# Fitting a helical minibinder to a DUF6869 protein

The target is a DUF6869 domain-containing protein from Hyphomicrobium. Its binding site is built mostly from helices, with several aromatic side chains set among charged residues and bordering loops.

Target sequence: MVRSNDQRPERSAKPRSGSGAPADPQCRLPAEAWDGVCCGACPDHDWWDDDEVAASPPFCFGTSRALDPAHLARTYALGYKGGIKGNEERAWASRCVFAMVYDHPVAALEIIRMAIAYSETDWQVTLIGCGELESLLGRHDRKIIGAVEQMARESPKFRECLANVWRHGMPDDVWDRVLAASGRKPTA

The binder has 64 residues and lays two helices against this site.

Starting design: MSEEEREREKERLRRFLQELRNILAEIAEAAEDDEEGREDLKEDYREVKYLLYRVYRRLIRLDR

Predicted structure:
């Protein structure tokens, strides 16, 4: 007669709470996809002073250190936190992503996906959206739009980030797909 | 352009790049604290970002 030993509710204590919450995003690209990725952190580019190089591992061609995508993405997601001082400490990451947007769009998109997942505030997500995600789409439009659509279907946080992307250099068909993927209505 | 002129121009562009990155940091920090002004500050952020890309592209060309 006592039947209260129901095994408690199995819960879904937080089924939708922060579905973009800080689960560790695993890099989806194999190690060889990063071969030859240049982040501008090597002496051959002459863009860094010695203090900046010492503060971050080199990621360029021919260095003894492999690129660590998670470290890069996490550092990039922190962005400008702390203002100018934070920028000085983390500039290597934004510079690296910036260079990757230019020449390595598939790798850059993966870093951006991971950085969105690491972001802790809506402002960090917003900055990635109007920052390098927008630039990537403007430069490589058709090459990456399919992957962007898939990432937006999988991740509400990615979709929210995408909603901060304005049209910059995109052809009409790519822009329409960006609007749809982010849940925004097409302009008439 | 002589090698000395090229190195001088690269140094000017590196300094300008750092100034632009500092401006981005100031805009991002201001927008974090000012929810009402965020949309206008996002526009400013974009404008400086695209100028940064132009300076970066010019620097890369000189670095080859």

Every structure and every effect on binding here is a computed prediction, not a measurement. Each trial makes substitutions in the binder and is compared with the baseline, the best design up to that point.

## The helix faces across the aromatic surface

Q: What happens with A25F's position given a ring, A25->F in the first helix, together with R46->Y and Y50->Q in the second?

A: The variant scores far below the baseline and has no reliable binding pose. In the starting design, binder R46 forms a salt bridge with target E134, and binder Y50 hydrogen-bonds to the same glutamate. Tyrosine cannot replace the arginine's charge, and phenylalanine may be too large where A25 meets target Y80 and N87.

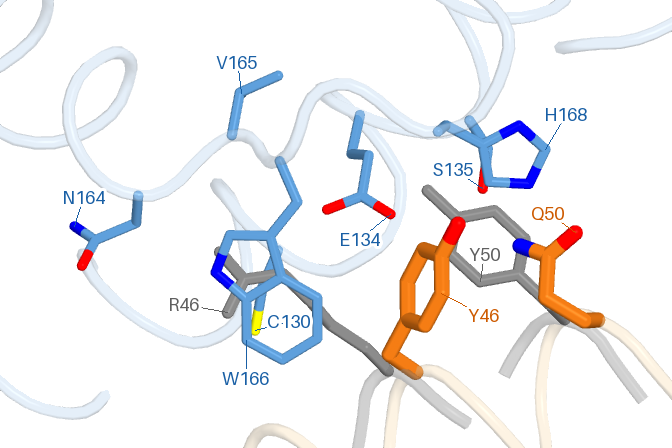
R46->Y and Y50->Q near target E134, W166 and H168, with old side chains gray, new ones orange and target residues blue. Only one of the repeated predictions is pictured each time, with dashes for its possible hydrogen bonds; the discussion ignores those that don't recur across predictions.

Q: How about A25->V, with E32->K and L52->M?

A: The calculation strongly disfavors this set and cannot place it with confidence. In the baseline, binder E32 rests against target W123, and binder L52 against target F98. Branched valine might crowd the alanine's place beside target Y80, but its effect cannot be separated from the other two.

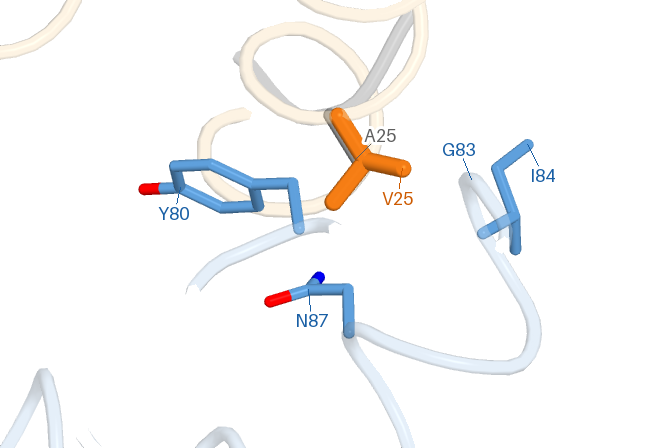
A25->V, overlaid on the earlier design's pose, near target Y80, I84 and N87.

Q: What follows from R21->Y in the first helix, with Y56->V and R57->I in the second?

A: These are expected to hurt greatly, and no dependable pose emerges. Binder R21 originally lies against target R95, and binder R57 against target Y102. The ring of binder Y56 spans target W47, F98 and A99, so shrinking it to valine plausibly leaves a hydrophobic patch uncovered.

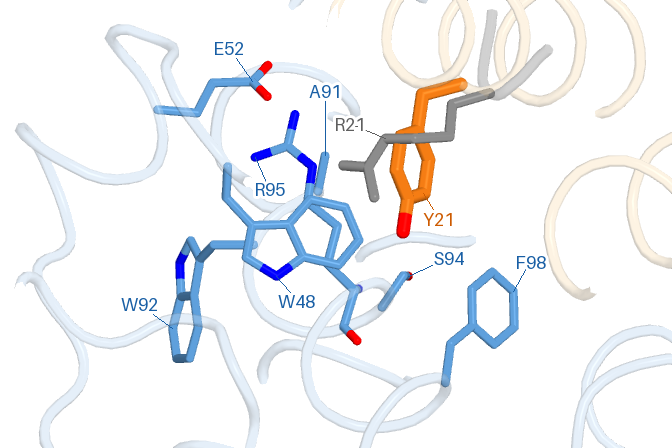
R21->Y near target W48, A91, S94 and R95.

Q: Suppose A25->S and A28->L accompany R46->Y?

A: This also scores far below the baseline, with its placement unresolved. Binder A28 sits close against target Y80 and L127, where leucine may not fit. As in the first trial, position 46 loses the charge that pairs with target E134, though neither trial isolates that loss.

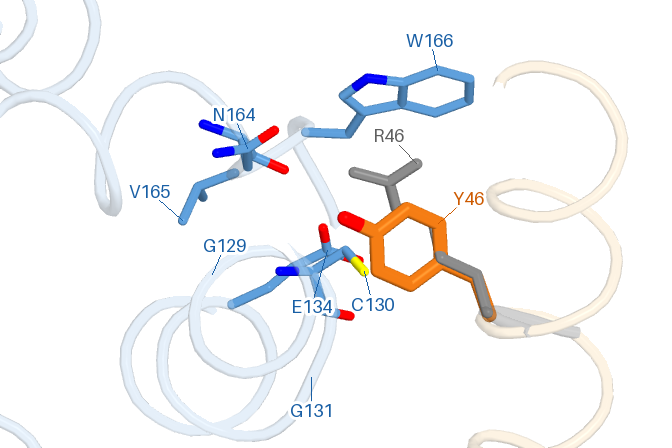
R46->Y, overlaid on the earlier design's pose, near target C130, E134 and W166.

## The center, around target Y80 and F98

Q: What do L24->K in the first helix and Y45->F and L52->Q in the second do?

A: They are strongly favored by the calculation, and all three enter the baseline. Binder K24 keeps leucine's contact with target Y80 and adds a hydrogen bond to it. Binder F45 still nestles among target Y80, L127 and C130, and binder Q52 still meets target F98, while binder E43 loses touch with target W166.

Lysine offers a hydrocarbon stem with a polar tip, which may suit tyrosine's ring and hydroxyl. Phenylalanine may avoid burying a hydroxyl in a largely nonpolar spot. The credit, however, belongs to the set.

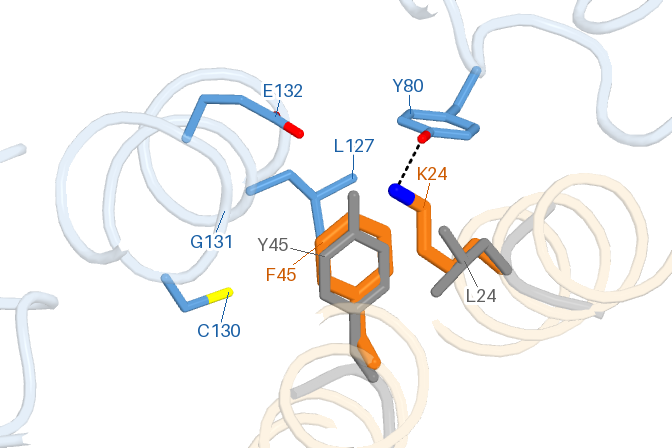
Y45->F and L24->K near target Y80, L127, C130 and E132.

Q: Where do K10->L, K49->H and Y50->R take the design?

A: It scores above the baseline and replaces it. Binder H49 gives up lysine's salt bridge to target E134, keeps hydrogen bonds to target S135 and the G131 backbone, and adds contact with target F98 and E132. Binder R50 now supplies the E134 salt bridge and hydrogen-bonds to the backbone of target R167. The pair may be dividing the work, one filling space and the other providing charge.

Position 10 has no steady contact before or after. Elsewhere, binder R64 gains a salt bridge to target D103, while the first helix loses its contact with target R95 and hydrogen bonds to target N87 and Y80.

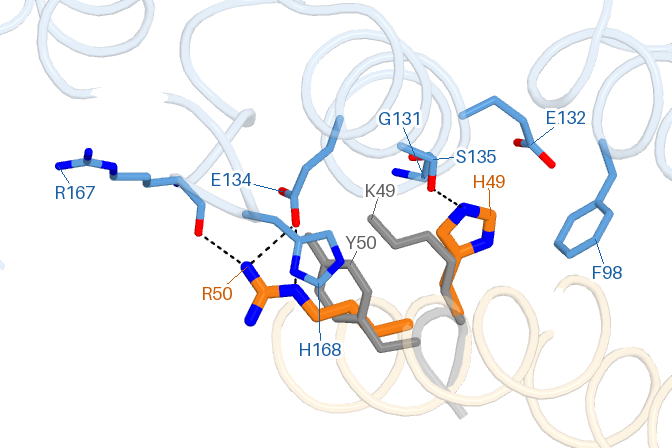
K49->H and Y50->R near target F98, E134, S135 and H168.

Q: What if two side chains in the first helix shrink, through R21->L and A31->G?

A: The pair is expected to help, and both are carried forward. Binder R21 touches target A91 but lies near the like charge of target R95. Leucine instead settles against target Y80 and S94, probably relieving that repulsion. Binder G31 only grazes target W123, which alanine contacts more fully.

Other binder residues gain partners too: Q18 hydrogen-bonds to target R95, K24 forms a salt bridge with target E132, and L41 reaches target W123.

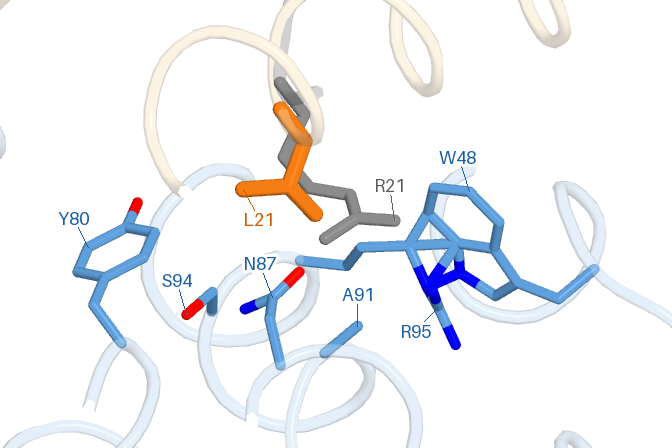
R21->L near target Y80, A91, S94 and R95.

## The ends of the first helix's contact face

Q: Do R14->W and N22->H change the prediction?

A: The variant scores about level with the baseline, which stays. Binder R14 contacts target W47, and tryptophan extends that to target C42, W48 and R95. Binder L10 and L59 also reach target W47, while position 22 remains marginal. The added contacts bring no clear predicted gain, for reasons they do not reveal.

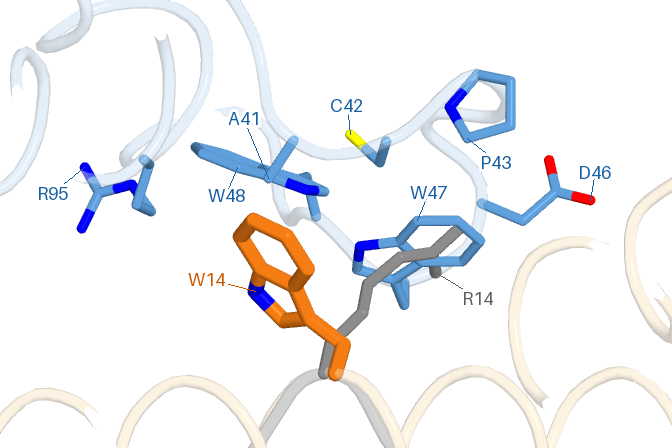
R14->W near target C42, W47, W48 and R95.

Q: And E29->Y with E32->D, toward the other end?

A: The calculation is essentially indifferent, so neither is kept. Binder Y29 adds target G82 to the existing G83 contact. The shorter binder D32 loses glutamate's hydrogen bond to the target G82 backbone and merely brushes target W123. Gain and loss may cancel, or both may be minor.

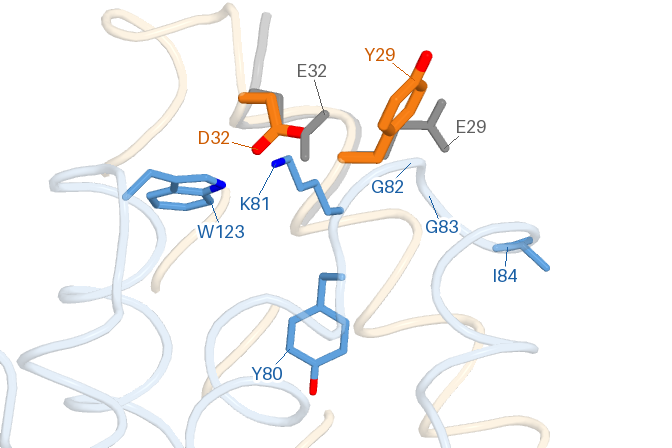
E29->Y and E32->D near target G82, G83 and W123.

## Along target W123 to S135 and its flanks

Q: How does the design fare with Q18->I, F45->W and H49->Q?

A: It scores below the baseline and is set aside. Binder I18 cannot make glutamine's hydrogen bond to target R95 and hardly reaches target W48. Binder Q49 hydrogen-bonds to target E132 and S135 but loses histidine's contact with target F98.

Binder W45 retains phenylalanine's partners and adds a hydrogen bond to the target L127 backbone. Meanwhile binder L21 leaves target Y80 and meets R95, so the larger ring may be disturbing the local fit.

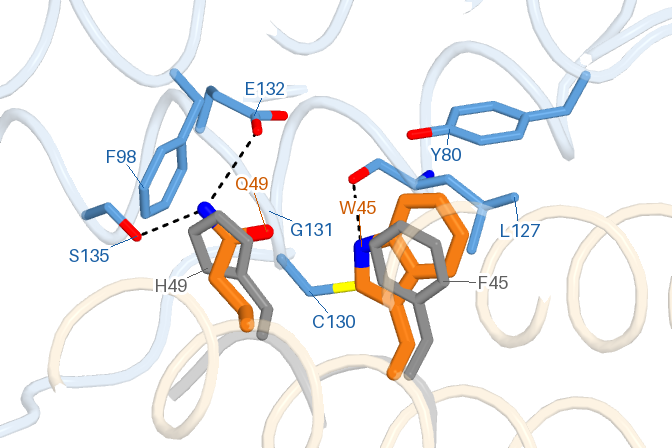
H49->Q and F45->W near target Y80, F98, L127 and S135.

Q: What comes of K42->D, R50->K and L59->P, all in the second helix?

A: They are heavily disfavored, leaving no trustworthy pose. In the baseline, binder K42 lies along target W123, T126 and C130 and hydrogen-bonds to N164, while binder R50 hydrogen-bonds to target H168. Binder L59 has no steady contact, but proline lacks the backbone NH that a helix relies on. Aspartate is also a poor helix former, so damage to the helix is one possible cause.

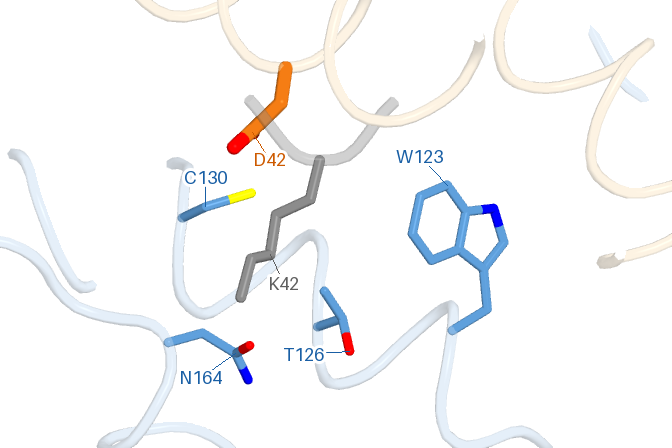
K42->D, overlaid on the earlier design's pose, near target W123, T126, C130 and N164.

Q: What about R14->I and A28->D, with R64->Y in the binder's tail?

A: Together they are expected to hurt badly. Binder Y64 loses the salt bridge to target D103, while binder I14 touches target W47 and W48. Binder D28 gains a hydrogen bond to target W123 but brings a carboxylate against target Y80 and L127. Stripping water from that charge may cost more than the bond repays.

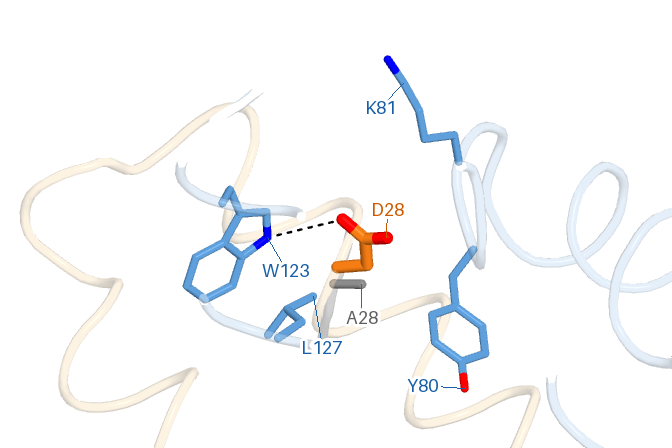
A28->D near target Y80, K81, W123 and L127.

Q: Does a charge reversal, K42->E, matter when paired with R57->K?

A: Predicted binding is about the same, and the baseline stands. Binder E42 loses target N164 but still lies along W123, T126 and C130. Binder K57 keeps arginine's contact with target Y102, and binder E43 regains target W166. A positive charge at position 42 therefore seems dispensable.

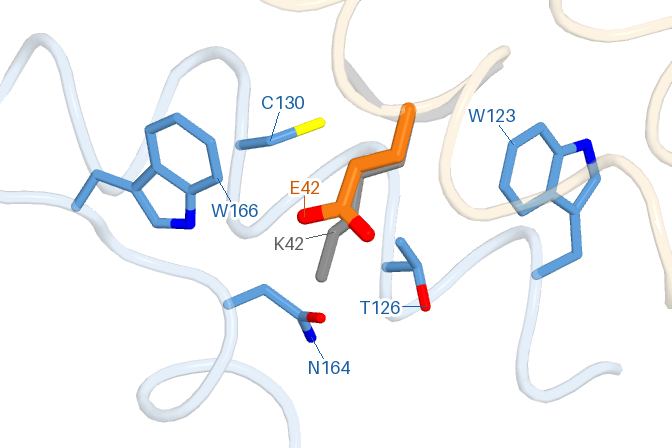
K42->E near target W123, T126, C130 and N164.

Q: What happens when K42->V comes with L17->I and E29->Q?

A: The set is neither favored nor disfavored, and is not adopted. Binder V42 keeps target W123 and C130 while losing T126 and N164. Binder I17 meets target W47 as leucine does, and binder Q29 adds a hydrogen bond to the target G83 backbone. Position 42 again appears tolerant, although the other substitutions could be compensating.

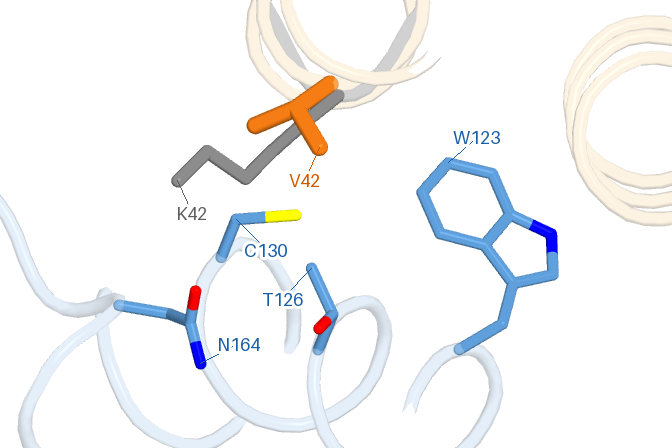
K42->V near target W123, T126, C130 and N164.

Q: How do Q18->R, L21->W and H49->N compare?

A: They score roughly even with the baseline, which is retained. Binder R18 loses the hydrogen bond to target R95. Binder W21 leaves target Y80 and spreads across W48, S94, R95 and F98. Binder N49 preserves the hydrogen bonds to target G131 and S135 but no longer touches F98 or E132. The tryptophan's wider reach may offset these losses.

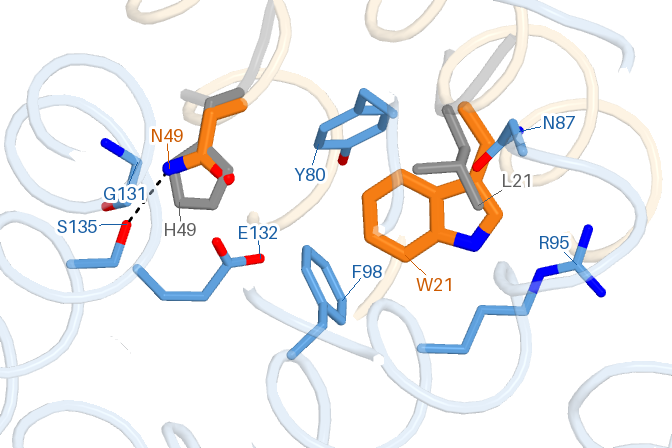
L21->W and H49->N near target R95, F98, G131 and S135.

## The whole interface

The best design comes from the seventh trial and scores far above the start, with a confidently predicted interface. It carries K10->L, R21->L, L24->K, A31->G, Y45->F, K49->H, Y50->R and L52->Q.

Final design: MSEEERERELERLRRFLQELLNIKAEIAEAGEDDEEGREDLKEDFREVHRLQYRVYRRLIRLDR

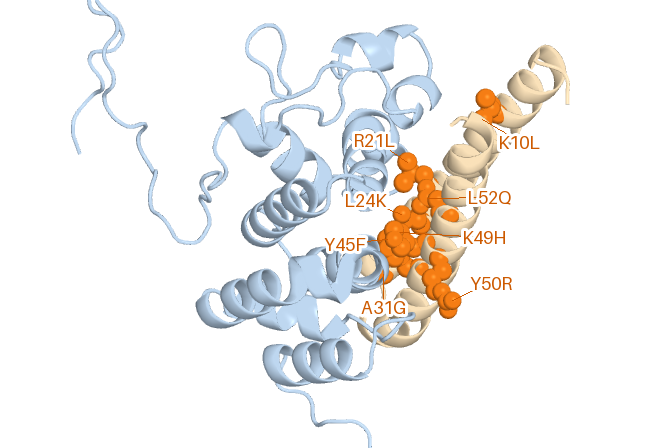
The final complex, with the target pale blue, the binder pale orange and side chains that differ from the start as orange spheres.

The predictions favor a close, largely nonpolar fit around target Y80: small alanines at binder positions 25 and 28, phenylalanine at 45, and an uncharged residue such as leucine at 21. Binder K24 borders this patch and pairs with target E132. On the second helix, they favor R46 opposite target E134, a compact hydrogen-bonding residue such as histidine at 49 for target G131 and S135, and R50 beside target H168. Binder Y53 and Y56 cover target F98 and Y102, with Q52 alongside, and binder R64 pairs with target D103.

Binder positions 14, 29 and 42 appear more permissive, and extra contact at 14 or 29 shows no predicted benefit. Because the substitutions come in groups, the cautions are inferences: the predictions lean against enlarging 25, putting bulk or charge at 28, removing the charge at 46, shrinking the ring at 56, and placing proline in a helix.